Student: The target is a bacterial Sel1 repeat family protein: MKKIALLTTAGLLLSLQVEMASAASIKSAQRAFDAKDYASALTELTPLAKEGDPAALNLLGQMYEHGWGVDTDLETAQRYYERGARQGHLDSVNSLRALKNKAYKAEFDKIKPDADAGDAEAQNRVGEMYEFGQGVKRDIDAAFSWYQKSADQGNVTAWHNLGRCYNFGTGVEQNYATAEQWYRKAAEQGHQDAMFFLGTLYATNHGGDDSAESDVIAYAWMHNAAALGNPTAQAIESRLKMKLSESQLGEAEALANDYKTRYVTPFSK

The starting minibinder is: DFKEEVFKFIEKFIEILKAELKAEEEDDDDDEEIYEVEEELEKIEDLKEELEDTDDDDDEVIIAILMELRYRYYRFQNML

Modelled complex:
Amino acid sequence: MKKIALLTTAGLLLSLQVEMASAASIKSAQRAFDAKDYASALTELTPLAKEGDPAALNLLGQMYEHGWGVDTDLETAQRYYERGARQGHLDSVNSLRALKNKAYKAEFDKIKPDADAGDAEAQNRVGEMYEFGQGVKRDIDAAFSWYQKSADQGNVTAWHNLGRCYNFGTGVEQNYATAEQWYRKAAEQGHQDAMFFLGTLYATNHGGDDSAESDVIAYAWMHNAAALGNPTAQAIESRLKMKLSESQLGEAEALANDYKTRYVTPFSK
Amino acid sequence: DFKEEVFKFIEKFIEILKAELKAEEEDDDDDEEIYEVEEELEKIEDLKEELEDTDDDDDEVIIAILMELRYRYYRFQNML
């Protein structure tokens, strides 16, 4: 009885002392950081960040971003900011965004000359950067134009991106038939997302191939997209499987296997 | 159920947008960014209402909603 009570009391006091020491340590670490004593800041912040303290994660992220007390390492800085941001730490969310924006600007400045010189992969990536405002002001008309240049050179990702532009009306008038044509070109070259989006056109009755029921064709594309790791395709495939008659499912599975043989297997690593 | 999985995706996306909006307001020196996040949140909430009004077996509409959600989530992830 007395030994048990003593251990419980000692455990409680130790827990309180650890909590008080941890709070003081983050304040002490912050003071060292603010004083530019980065050797001390690093020593104090490292165990706090290991415990997941979001302020410590953010301060370490800043140290690695700017090379303060450590060599500059932007990947490590990003990982620290991400850990803080996943906890909802607002300074870490803002630090992560600023780091990404700086990285995007550097990427754009690096690849834009290659795109201007006609490099198809650079043209597609510049198109994506314009579509999403990455390193440049968002411009969907420019994005569409750059995708077209890349697509004219046979870039498969640009074919998928054009399909998406027509599917959603991004920089061009929306058109399901044109979207299908571009998605099909990409899907038939093993492009996984194009298989998924092509399948969605058939699942929503926007596909133009009437050689089979739309849900049969949708299943065949969704099955392959799901097998390649698309969890949304897996959900849609499962639902289509419940809708199809036994005869239609047999047809759909045969078609899915034909698509696998022609469009998946040749592109496997 | 399929409709319920789409609701889970919507709820997760709304949570992320609300967190982003809070971060923008507290770091706020650009009202344009706050407005863009608010517009996106409104659109996702409109899709949630549309899904609520959709019959559980209307797969064509449910899949169309899911596709718009996937596109907007993809766009949002790449705009961050």

Tutor: Every structure and binding outcome here is a computed prediction, and none is measured.

Student: Is the binder mutation M79I likely to strengthen binding?

Tutor: No, it is probably neutral. M79, on helix 3, rests against the target's F132, while isoleucine finds no lasting partner. That contact seems dispensable, and the starting design remains the running best.

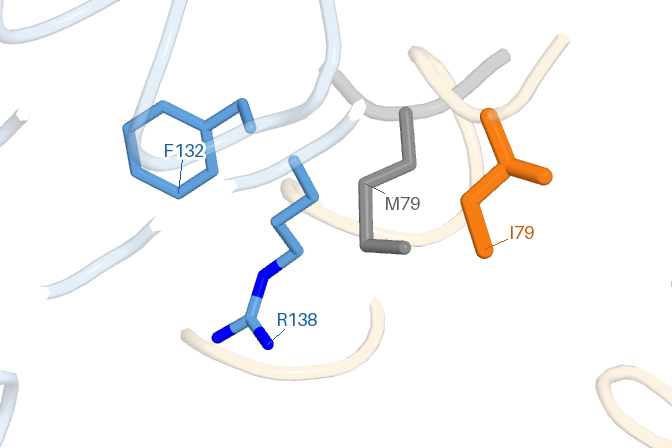
M79I beside target F132 and R138, with the old side chain gray, the new one orange and target residues blue. These views use one predicted model apiece and draw its polar contacts as dashes; a bond that most other predictions lack is treated as absent in the text.

Student: Would F2Y make the binder better?

Tutor: Probably not; it looks far worse. F2, on helix 1, lies against target A235, I236 and R239, and tyrosine loses I236. Its added hydroxyl may be poorly tolerated on this largely nonpolar patch.

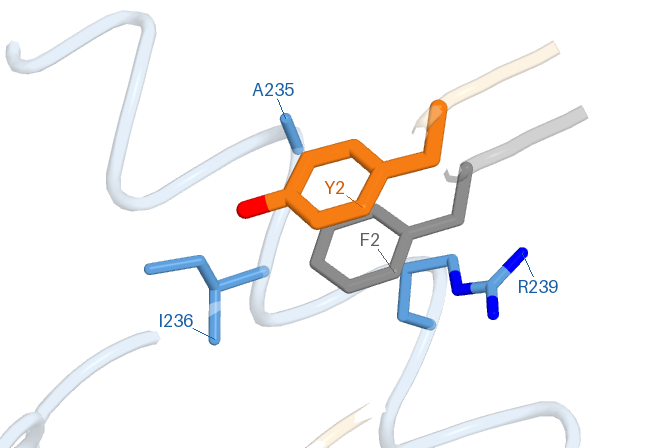
F2Y with target A235, I236 and R239.

Student: Does the E68Q, Y74H mutant represent an improvement?

Tutor: Yes, a predicted improvement, and it becomes the running best. On helix 3, Q68 meets target F168, where E68 had no stable contact. H74 keeps target F132 but gives up R164. A neutral amide may suit an aromatic neighbour better than a charge does, though either mutation could be responsible.

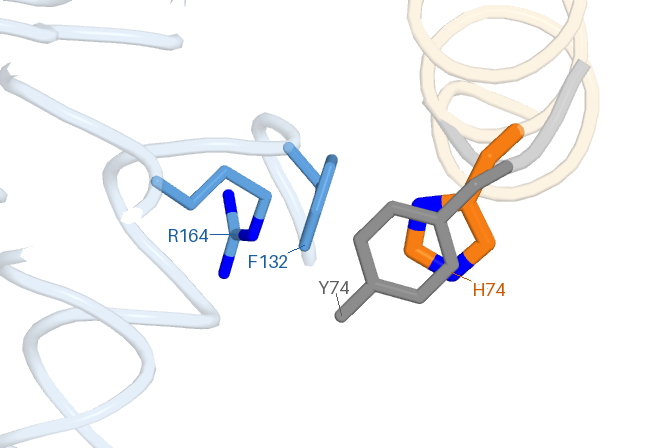
Y74H with target F132 and R164.

Student: Is adding E60Q and L80F likely to strengthen binding?

Tutor: No, probably neutral, so neither is kept. On helix 3, Q60 retains target T204 but loses N205. At the binder's tip, F80 stays against target R97, leaves K100, and shifts a backbone hydrogen bond from R97 to N101. Gains and losses may cancel.

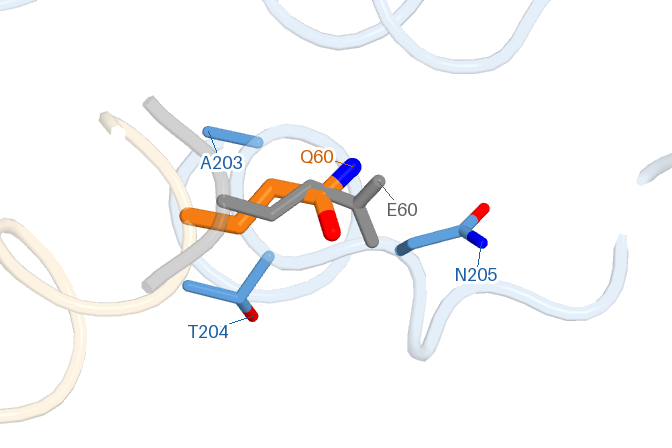
E60Q with target A203, T204 and N205.

Student: Would A64V with R70Q make the binder better?

Tutor: Probably not; it looks worse. Both sit on helix 3. V64 presses on target T204, which alanine only grazed, and Q70 keeps the hydrogen bond to target T232 while moving its packing to F196. Meanwhile, binder E60, M67 and M79 each lose a partner. The blame can't be assigned to either mutation alone.

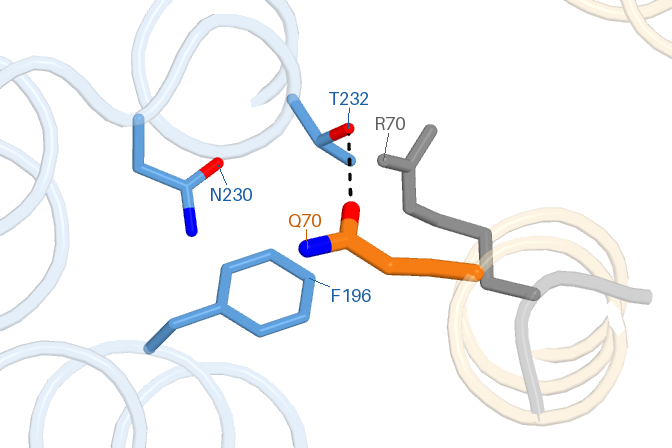
R70Q with target F196, N230 and T232.

Student: Does the D59Q mutant improve binding to the target?

Tutor: No, the prediction is a large regression. D59, on helix 3, forms a salt bridge with target R239 and lies against K243. With glutamine, the binder can't be placed reliably, so its new contacts are unknown. Removing the negative charge beside these basic residues is a plausible cause.

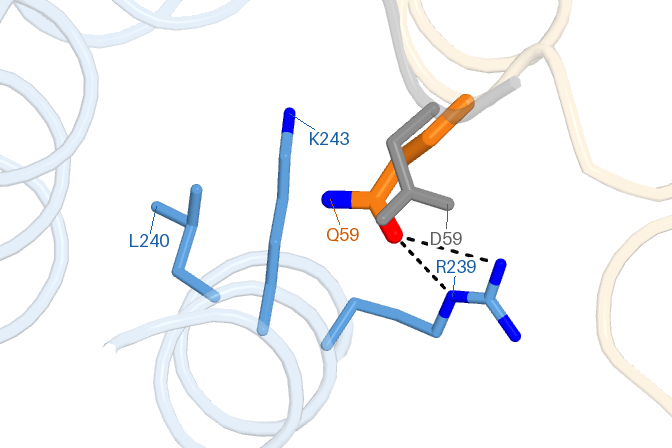
D59Q with target R239, L240 and K243.

Student: Are D56S and D59N together likely to strengthen binding?

Tutor: No, they probably weaken it. Loop residue S56 gains a backbone hydrogen bond to target R239, which D56 only brushed. N59 also hydrogen-bonds to R239, but the salt bridge is gone. This again suggests the charge matters, although the pair doesn't isolate it.

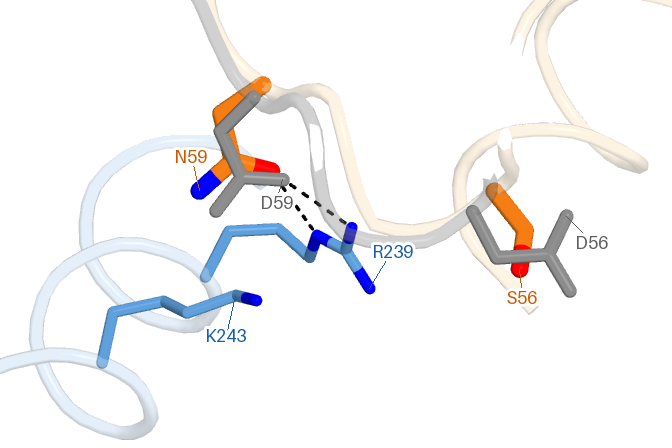
D59N and D56S with target R239 and K243.

Student: Would M67A make the binder better?

Tutor: Probably, yes, and it joins the running best. M67, midway along helix 3, touches target F196 and T200, while alanine keeps only T200. Elsewhere, binder F2 gains target I236, and binder D27 and D59 gain salt bridges to target R97 and K243, respectively. Less bulk may let the binder settle more comfortably.

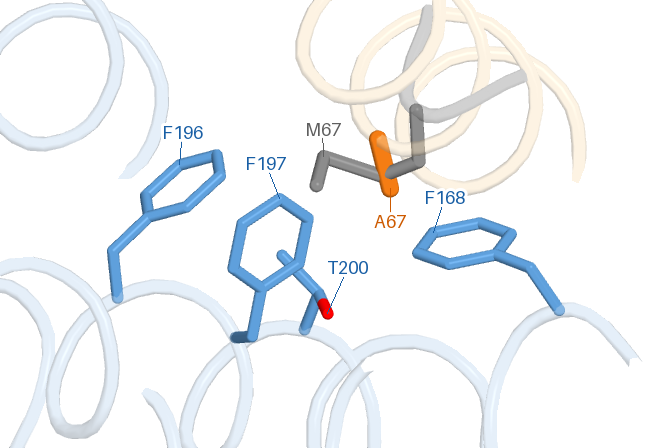
M67A with target F168, F196, F197 and T200.

Student: Is the D57Y, M79F mutant an improvement?

Tutor: No, it is predicted to be far worse. Loop position 57 only skims target R239 either way. F79 abandons methionine's contacts with target F132 and R138 and merely grazes L96 and K100, while binder N78 loses target F132 and Q134. The rigid ring may displace the helix end, though D57Y could contribute.

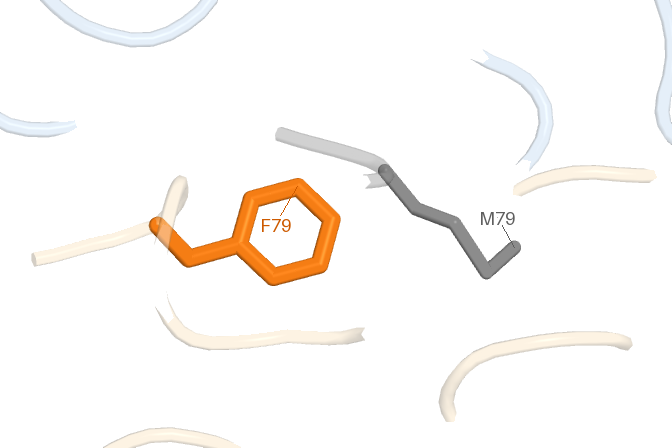
M79F, with the old binder laid onto the new pose and no target residue near enough to draw.

Student: Is A23V with A64E likely to strengthen binding?

Tutor: No, probably neutral. Position 23, on helix 1, hardly reaches target L90, V93 and R97 before or after. Position 64 remains at the fringe of target T204, with glutamate also brushing Y176. Neither seems engaged enough to matter.

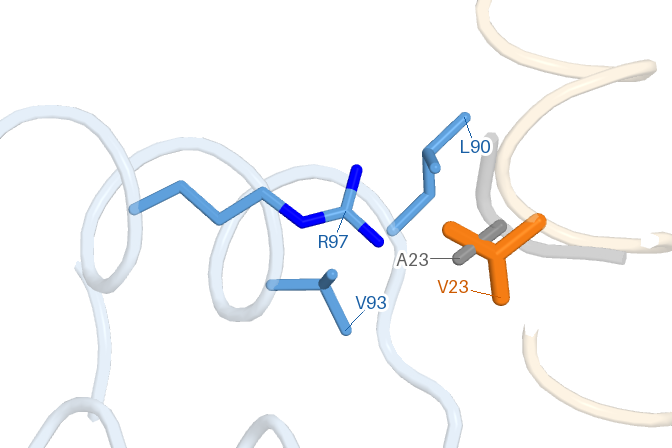
A23V with target L90, V93 and R97.

Student: Would E32D make the binder better?

Tutor: Probably not; it looks unchanged. E32, on helix 2, has only a glancing contact with target K137, and the shorter aspartate has no regular partner. There was apparently little to lose.

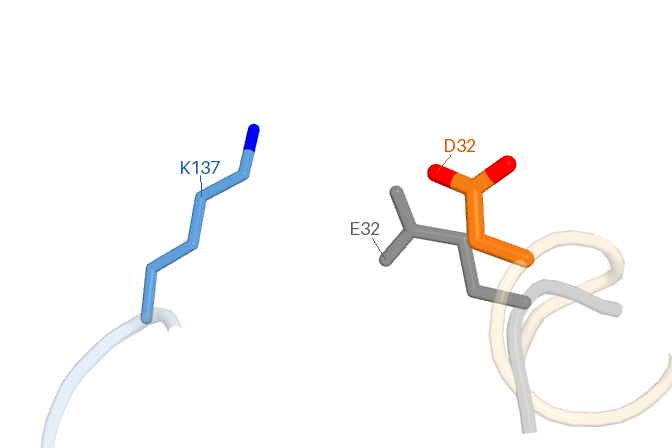
E32D with target K137.

Student: Does the D59E mutant represent an improvement?

Tutor: No, a predicted regression. Glutamate keeps the salt bridge to target R239 but loses the one to K243. Binder F2 also comes away from target A235 and I236. Charge alone seems insufficient: the longer side chain may nudge the binder out of place.

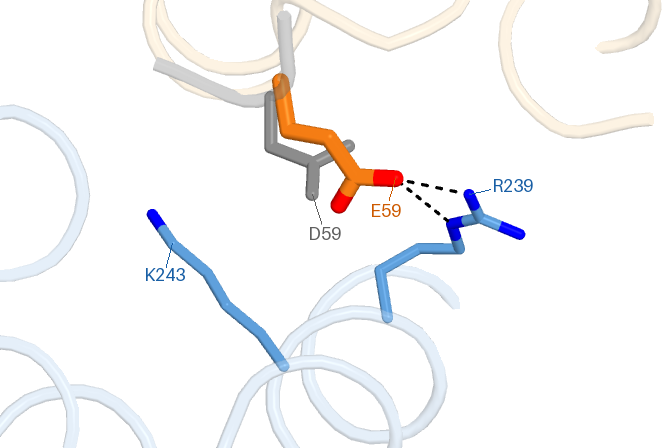
D59E with target R239 and K243.

Student: Are E33R and M79A likely to strengthen binding?

Tutor: No, they are probably neutral together. On helix 2, R33 loses glutamate's faint contact with target R97. A79 scarcely reaches target F132 and leaves R138. As with isoleucine, giving up methionine's packing appears to cost little.

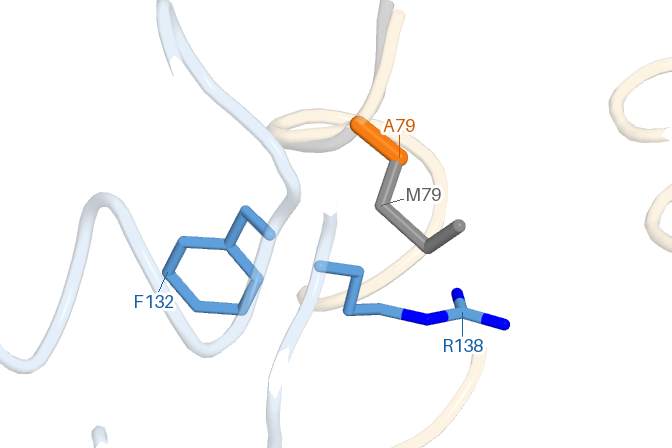
M79A with target F132 and R138.

Student: Would R75M with M79F make the binder better?

Tutor: Probably not; it looks worse. On helix 3, M75 keeps arginine's contact with target F132 and removes a positive charge near R138, which should be welcome. F79, however, loses R138 and only brushes F132. Both mutants containing M79F fare poorly, which casts suspicion on the ring, though neither tests it alone.

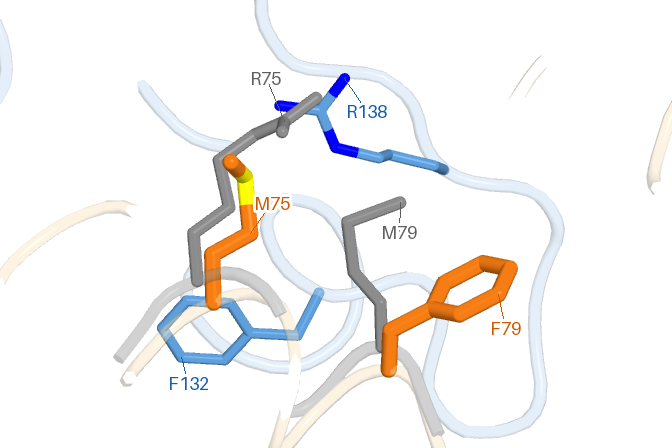
R75M and M79F with target F132 and R138.

Student: Does the E25K, R70V mutant improve binding?

Tutor: Yes, a predicted improvement, and both mutations are kept. Position 25, on helix 1, has no persistent target contact either way. R70 had a salt bridge to target D193 and hydrogen bonds to N230 and T232. Valine gives these up, keeps F196 and F197, and nestles against T232. A compact nonpolar group may suit that aromatic patch. But binder D29 also gains a salt bridge to target R97, and K25 could be helping indirectly.

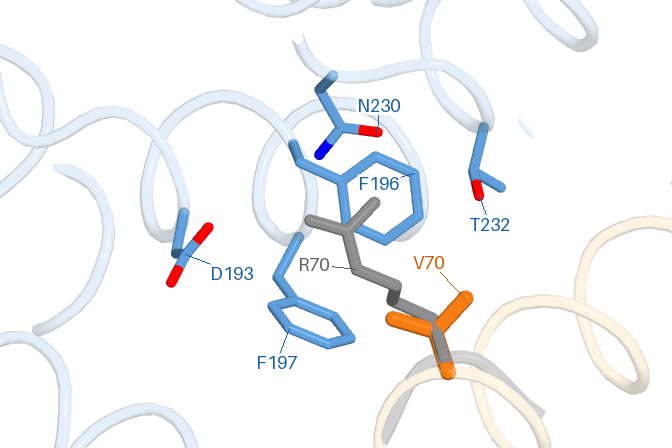
R70V with target D193, F196, F197, N230 and T232.

Student: Which design is best overall?

Tutor: That one, carrying E25K, M67A, E68Q, R70V and Y74H. It is predicted to be far better than the start, and its interface is modelled with confidence.

Its sequence is: DFKEEVFKFIEKFIEILKAELKAEKEDDDDDEEIYEVEEELEKIEDLKEELEDTDDDDDEVIIAILAQLVYRYHRFQNML

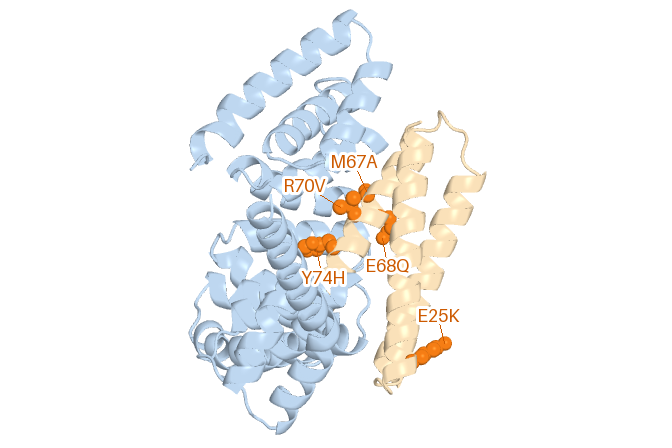
The final complex, with the target pale blue, the binder pale orange and side chains that differ from the start as orange spheres.

Student: So what does this target want from a binder?

Tutor: The predictions favor aspartate at binder position 59, facing target R239, and phenylalanine at 2, against target A235, I236 and R239. They also favor little bulk at 67, where alanine over target T200 is the only gain traced to a single mutation.

Helix 3 carries most of the interface. Valine at 70 against target F196 and F197, glutamine at 68 against target F168, and histidine at 74 all belong to favored pairs, so their individual value is less certain. Binder I63, L66, Y71 and N78 supply further packing, and binder E20, D29 and E36 pair with target arginines, although these positions are untested.

The predictions argue against neutralizing or lengthening binder D59, against adding a hydroxyl to F2 and, more tentatively, against phenylalanine at 79, where methionine, isoleucine and alanine all appear acceptable.